Substitutions in a nanobody against a bacterial dTTP/UTP pyrophosphatase

The target was a bacterial dTTP/UTP pyrophosphatase, with the sequence: MRIILASKSPRRIELLRSLGLDIEICPADVDENIDEVTEKPHEAVTLLASRKAQAIAQKLCDPAALIIAADTLVYKDKTLLGKPRDEDEAFSMLRALSGDQHSVYTGICVAYGGKFAKKAVETAVFFRNLSDDEIENYVKSGEPMDKAGAYGIQGRACLFVKGIEGDYFNVVGLPLTELFEMIKESFGISYDQMI

The starting nanobody was: EVQLVESGGGLVQPGGSLRLSCAASGFTLDIYSMAWFRQAPGKEREFVAESNRRGLTTYGASVVGRFTMSRDDSKNTVYLQMNSLRAEDTAVYYCAAGEQRKNWQFASYWGQGTLVTVSS

The two are predicted to dock like this:
Amino acid sequence: MRIILASKSPRRIELLRSLGLDIEICPADVDENIDEVTEKPHEAVTLLASRKAQAIAQKLCDPAALIIAADTLVYKDKTLLGKPRDEDEAFSMLRALSGDQHSVYTGICVAYGGKFAKKAVETAVFFRNLSDDEIENYVKSGEPMDKAGAYGIQGRACLFVKGIEGDYFNVVGLPLTELFEMIKESFGISYDQMI
Amino acid sequence: EVQLVESGGGLVQPGGSLRLSCAASGFTLDIYSMAWFRQAPGKEREFVAESNRRGLTTYGASVVGRFTMSRDDSKNTVYLQMNSLRAEDTAVYYCAAGEQRKNWQFASYWGQGTLVTVSS
């Protein structure tokens, strides 16, 4: 079975390969501008994931290929947080998350046989209180700059998280249980058929 | 005795939204897969969205990301929320019910359709 990941995210690539999938990586060049997208985080992430899946499905014209796309955003105080533009913004994002909860939303979209399935998954994340020194040192490491909300739970920011409610892998960037359940229920393809 | 009645069509500007409804009578939604199809003048009928009897949905490529299908079993009704409408979405929208979700050419029942016009 031909399995395409429409993402260049190293974290998503590693997650799927660790499950034994032989994936082909085909990043989509799509408009990721969220300023025009709805304020609702579940709609934003599914729209962005759907754009990626649509672009790759159109490019490949192969309905026998299973195409997986995803998009992740952080949601705090009615604001969607993407990747920081610079270190000052990274510091501001982390300070806003400090000592409080926020939500991580990942949208998934899967294309197979000319049909598309989509879903948004939410995980609540709780940060402990962070000192300005801790935030500054983390920002200087460079880790925040390619991650929504200026942090990655698999890196040094694991020391910031005191708990989560929901799927850990959703916070990493790909809600594996929901993804494989959606593939099975929408298209009749089990995990065992994908390996 | 089985009847599917679409409503909610109308004239809308590009970028606008509409919500279509399909009220079913003579059966309960949990025994059939439900679908939306559309047909523009001079074009073949196009698959829009489907929902299996468990409520899982799939979409056609031209509408995924913009359209969302849902169902309310207590009202025996399915819905199609259409956002970010484009001129290309202009069509008569049909509701269908069938036992074989993947083979809609053999759908048991079709509604009469509701017209959606997207025009400035």

All structures and effects on binding described here were computed predictions, not measurements.

The first trial combined the nanobody substitutions T58V, Y59K and R101H. In CDR2, Thr58 rested against target Ser186, while Tyr59 made a backbone hydrogen bond with target Phe116 and lay against Lys118. Arg101 in CDR3 only grazed the target. The predicted effect was strongly negative. No reliable pose emerged, so contacts could not show which substitution was responsible.

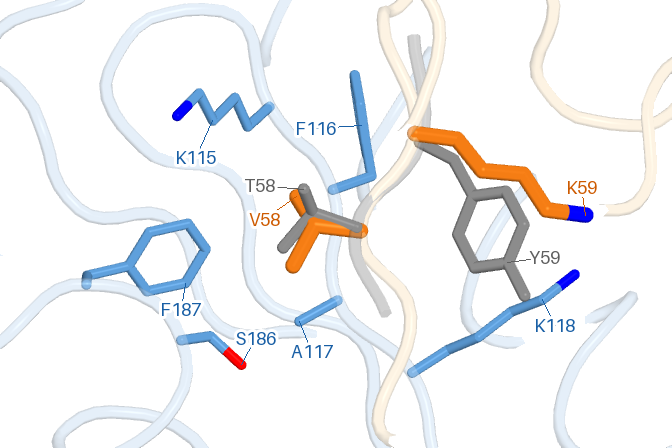
T58V and Y59K near target Phe116, Lys118 and Ser186, with old side chains gray, new ones orange and target residues blue. Each close-up shows one of several predicted models, with close polar atoms joined by dashes; some don't hold up in repeat predictions, and the text doesn't count them.

The second trial, L56V, shortened a CDR2 leucine that leaned on target Glu185. The modelled interaction became much stronger, and this variant became the working design. Val56 lay against target Lys119 and Met182, and binder Arg54 gained a backbone hydrogen bond to target Lys119 and a salt bridge with Glu178. Binder Glu50 lost its salt bridge with target Lys115, and binder Ala61 its contacts with target Gln54 and Phe116. The compact valine probably let CDR2 settle into a better register, outweighing these losses.

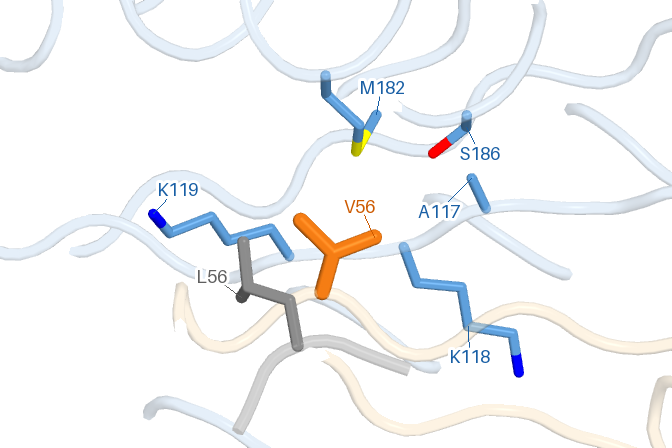
L56V near target Lys119 and Met182, with the old binder laid onto the new pose.

T57A, R101G and K102S came next. Thr57 paired its backbone with that of target Lys118, Arg101 now touched target Glu185, and Lys102 had no lasting contact. The variant ranked lower. The binder shifted: Ala57 lost the backbone pairing, Arg54 lost its bonds to target Lys119 and Glu178, and several starting contacts returned. Threonine favors extended backbones more than alanine does, which may have mattered, although the CDR3 substitutions could also have contributed.

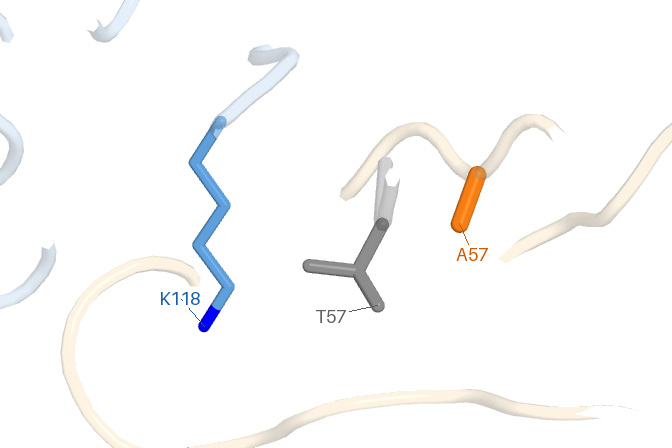
T57A beside target Lys118.

Y59P alone replaced the tyrosine that bonded to the backbone of target Phe116 and lay along Lys118. It was expected to reduce affinity greatly, and the binder could not be placed with confidence. Proline lacks an amide hydrogen and restricts the backbone, so it probably disrupted pairing with the target strand, besides removing the aromatic ring.

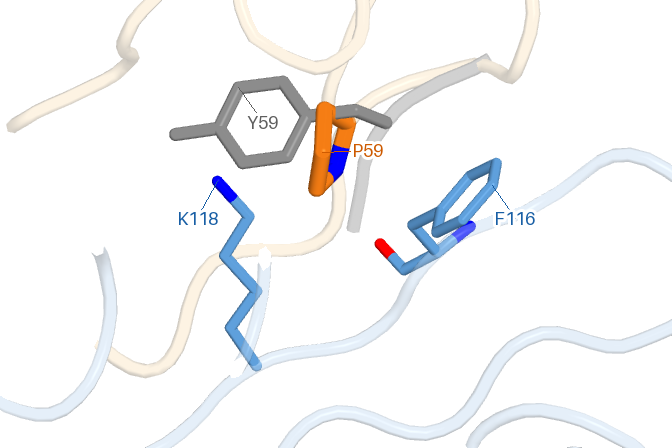
Y59P laid onto the earlier pose, near target Phe116 and Lys118.

The fifth trial brought together D30S, R53V and T58V. Asp30 and Arg53 had no persistent target contact, whereas Thr58 now sat against target Lys115 and Ala117. The predicted effect was positive, and all three entered the working design. Val58 kept the same partners, and the other two positions stayed unengaged. Exchanging a hydroxyl for a methyl may suit an alanine and the hydrocarbon stem of a lysine, but T58V was never tested alone.

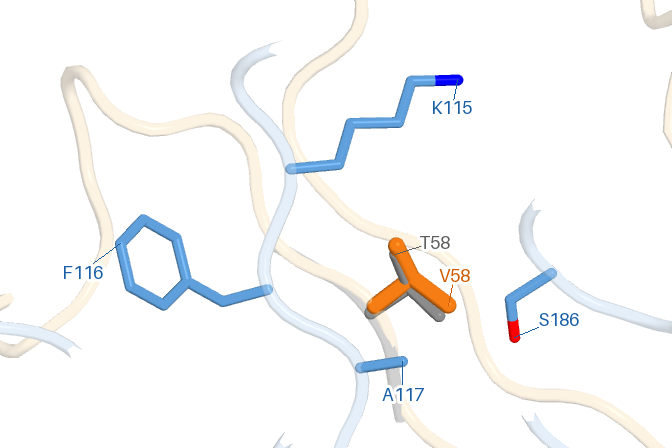
T58V near target Lys115 and Ala117.

R54I, G55N and Y59H were then applied. Arg54 formed salt bridges with target Glu178, Glu181 and Glu185, Gly55 brushed target Lys118 and Lys119, and Tyr59 still engaged target Phe116 and Lys118. This variant ranked far lower. The backbone bonds at 54 and 59 survived, but Ile54 merely rested against two of the glutamates, His59 lost the contact with target Lys118, and binder Asn52 lost a hydrogen bond to target Glu185. Loss of charge pairing was a likely contributor.

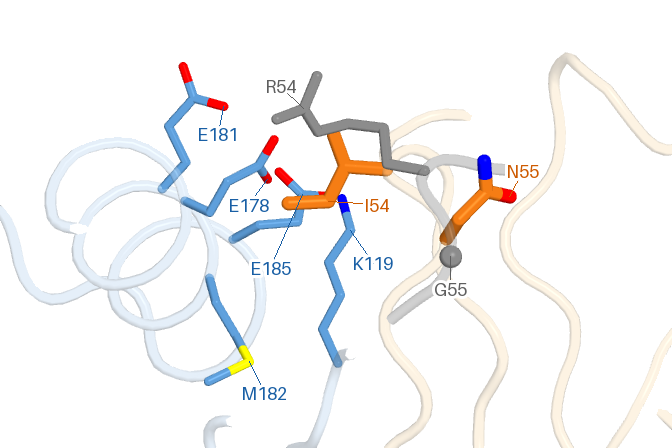
R54I and G55N near target Lys119, Glu178, Glu181 and Glu185.

The seventh trial changed only that salt-bridging arginine, with R54Y. The modelled interaction got weaker. Tyr54 retained the backbone hydrogen bond to target Lys119 but had no charge to offer the glutamates. Attraction to this acidic patch apparently outweighed any repulsion between the arginine and the nearby Lys119.

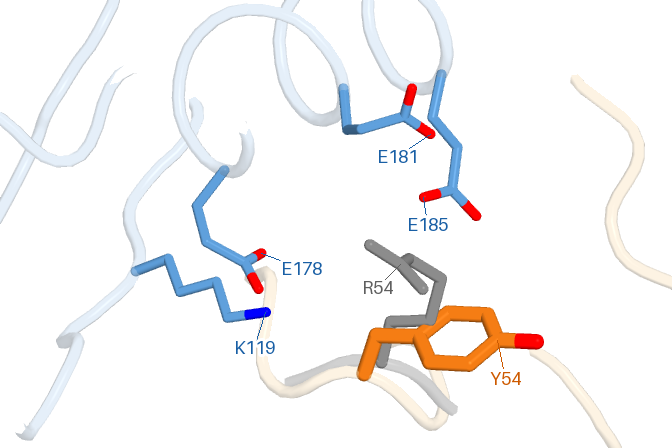
R54Y near target Lys119, Glu178, Glu181 and Glu185.

T57A, V58L and K102T followed. Thr57 was backbone-paired with target Lys118, Val58 lay on target Lys115 and Ala117, and Lys102 skimmed target Glu185 and Gly188. The combination was expected to reduce affinity. Ala57 kept the pairing and Leu58 additionally reached target Phe187, while binder Arg54 lost its bridge to target Glu181. The longer leucine or the loss of threonine may have slightly disturbed the loop.

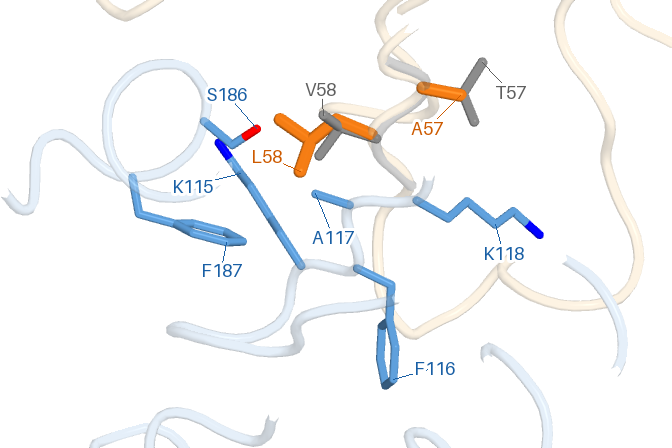
V58L and T57A near target Lys115, Ala117, Lys118 and Phe187.

K102P altered just the CDR3 lysine at the fringe of target Glu185 and Gly188. The ranking was essentially unchanged, and the substitution was not kept. Pro102 made no sustained contact, which suggested that the lysine's glancing ones had been worth little.

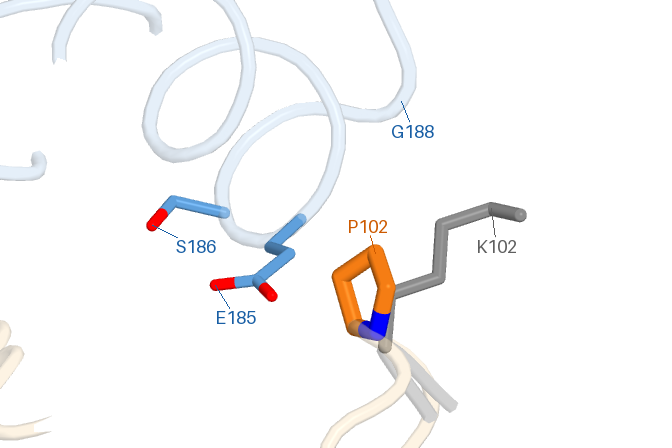
K102P near target Glu185 and Gly188.

The tenth trial comprised L29I, R101P and K102T. Neither Leu29 nor, by now, Arg101 engaged the target consistently, and Lys102 did so only marginally. The variant ranked higher and became the working design. None of the new residues made a lasting contact, so the contacts did not explain the gain; an effect on loop shape was possible.

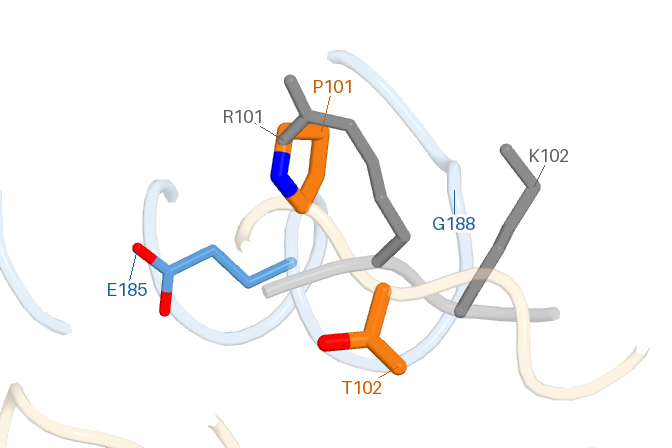
K102T and R101P near target Glu185 and Gly188.

R54Q, T57F and V58A were tried together. Arg54 now bridged target Glu178 and Glu185, Thr57 paired with target Lys118, and Val58 covered target Lys115 and Ala117. The predicted effect was negative. The backbone bonds remained, Ala58 kept its neighbors, and binder Glu50 regained a salt bridge with target Lys115. Neutral Gln54, however, could not replace the arginine's salt bridges, a plausible cause given the result for R54Y.

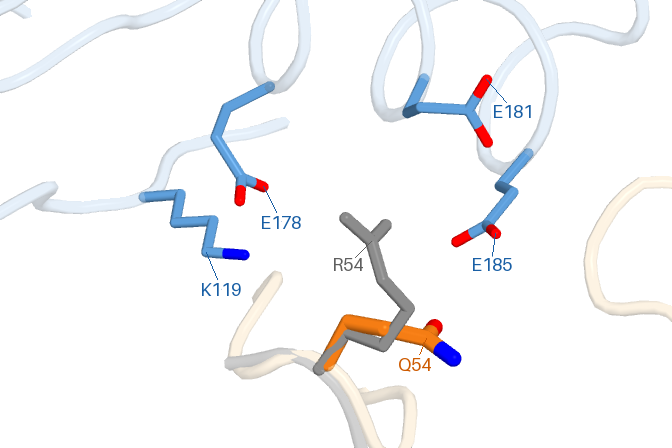
R54Q near target Lys119, Glu178 and Glu185.

T57Y, V58L and Y59M replaced three consecutive residues that ran alongside the target strand from Lys115 to Lys118. The result was a weaker modelled interaction. Both backbone pairings held, Tyr57 lay against target Lys118 while Met59 did not, and Leu58 again reached target Phe187. The added contacts seemingly failed to make up for losing the native fit of these side chains.

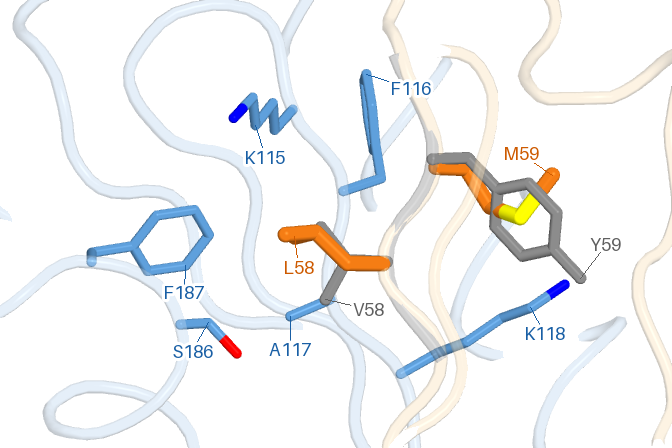
V58L and Y59M near target Phe116, Lys118 and Phe187.

The thirteenth trial introduced R54K, V56R and V58F, replacing the arginine at the target glutamates, the valine on target Lys119 and Met182, and the valine on target Lys115 and Ala117. It ranked far lower and yielded no dependable pose. Lysine preserved the charge at 54, so the likelier problems were bulk at both valine sites and a new positive charge beside target Lys119.

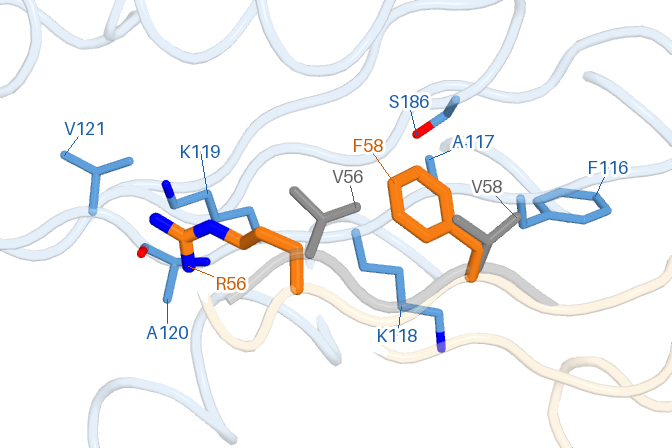
V56R and V58F laid onto the earlier pose, near target Ala117, Lys119 and Ser186.

V56F, V58L and E99K exchanged the same two valines, along with a CDR3 glutamate that had no regular target partner. A large reduction in affinity was predicted. Phe56 lay on target Glu181, Met182 and Glu185 and no longer on Lys119, and Leu58 traded target Ala117 for Ser186 and Phe187. Binder Asn52 lost its hydrogen bond, and Lys99 remained unengaged. The larger side chains appeared to be displaced from the target strand toward the helix, perhaps for lack of room.

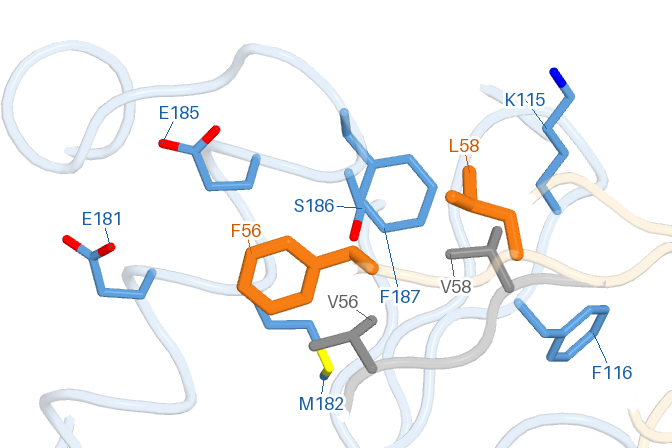
V56F and V58L near target Lys115, Met182, Glu185 and Phe187.

R54Y, V56I and T57P acted on the arginine bridging target Glu178 and Glu185, the valine against target Lys119 and Met182, and the threonine paired with target Lys118. The modelled interaction became much weaker. The binder moved, leaving Tyr54 without a stable contact, Ile56 on target Glu185 and Ser186, and Pro57 unpaired. Proline's inability to donate a backbone hydrogen bond probably compounded the lost charge.

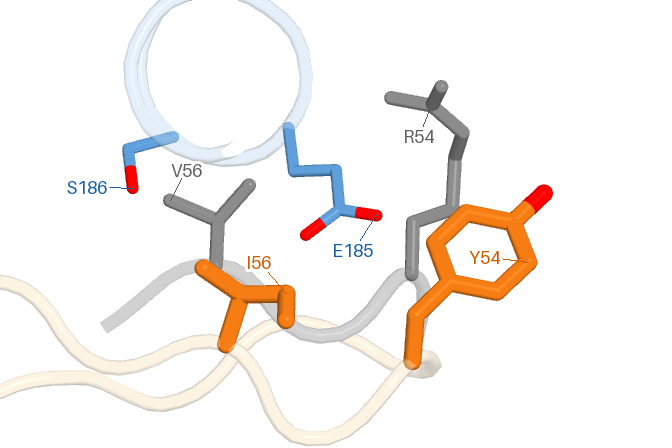
V56I and R54Y near target Glu185 and Ser186, with the old binder laid onto the new pose.

In the next trial, N52K accompanied R54I and V56L. Asn52 had hydrogen-bonded to target Glu185, which Arg54 also bridged, and Val56 had touched target Lys119 and Met182. The predicted effect was sharply negative. All three new residues lay against target Glu185, and even Lys52 formed no salt bridge. Binder Thr57 lost its backbone pairing and Ala61 regained its starting contacts, suggesting that leucine at 56 helped restore the earlier register.

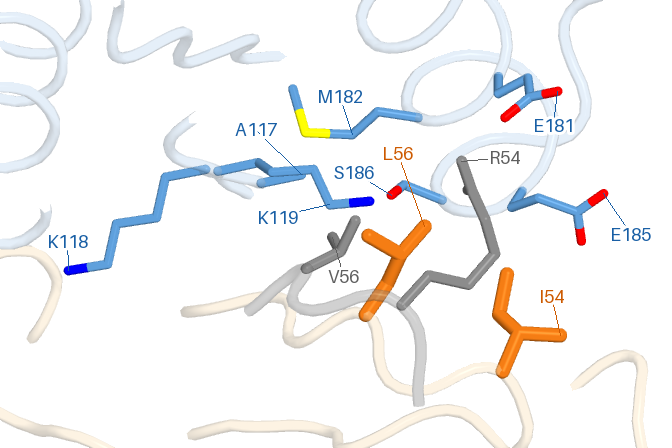
V56L and R54I near target Lys119, Met182 and Glu185.

R54D, V56A and Y59W again replaced the arginine at the acidic patch and the valine at target Met182, together with the tyrosine on target Lys118. The variant ranked far below the working design. Ala56 and Trp59 kept their predecessors' partners, but Asp54 placed a negative charge near target Glu185, and binder Asn52 lost its bond to that residue. Repulsion was the most evident explanation, though altered size at 56 and 59 may have added to it.

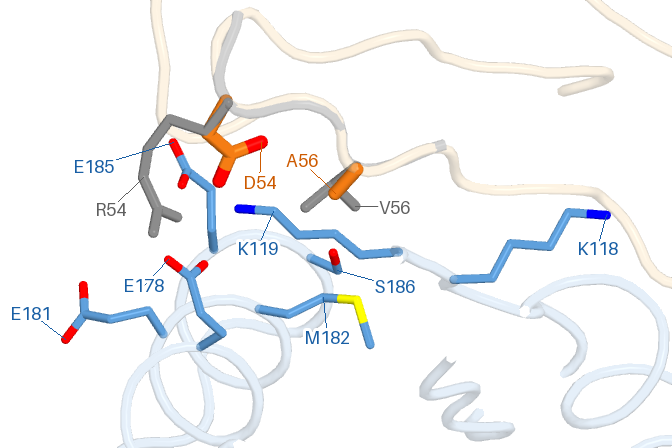
V56A and R54D near target Lys119, Glu178, Met182 and Glu185.

The best design overall came from the tenth trial and ranked far above the start, with a confidently predicted interface. It carried L29I, D30S, R53V, L56V, T58V, R101P and K102T, giving the sequence: EVQLVESGGGLVQPGGSLRLSCAASGFTISIYSMAWFRQAPGKEREFVAESNVRGVTVYGASVVGRFTMSRDDSKNTVYLQMNSLRAEDTAVYYCAAGEQPTNWQFASYWGQGTLVTVSS

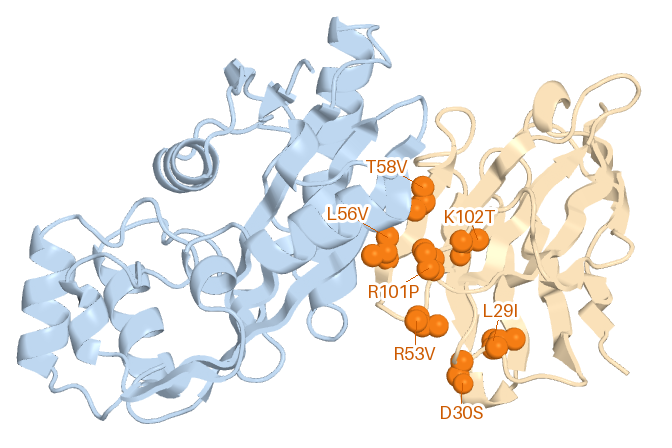
The whole final complex, with the target pale blue, the binder pale orange and side chains that differ from the start as orange spheres.

The predictions favored a binder whose CDR2 ran along the target strand from Lys115 to Lys119 while reaching the helix bearing Glu178, Met182 and Glu185. Binder Thr57 and Tyr59 supplied backbone pairing with target Lys118 and Phe116, and the tyrosine also lay against Lys118. In the framework, Phe47 met target Lys115, Ala61 met target Gly114, and Val64 met target Gln54 and Phe116.

Single substitutions supported two side-chain preferences most clearly: a positively charged arginine at binder position 54 for the target glutamates, and a compact valine at 56 against target Lys119 and Met182. Valine at 58 and a hydrogen-bonding asparagine at 52 also appeared suitable, though only on evidence from combined substitutions. The predictions disfavored neutral or acidic residues at 54, side chains larger than valine at 56 or 58, and proline in the paired stretch of CDR2. Positions 101 and 102 in CDR3, which ended without steady contacts, each tolerated proline.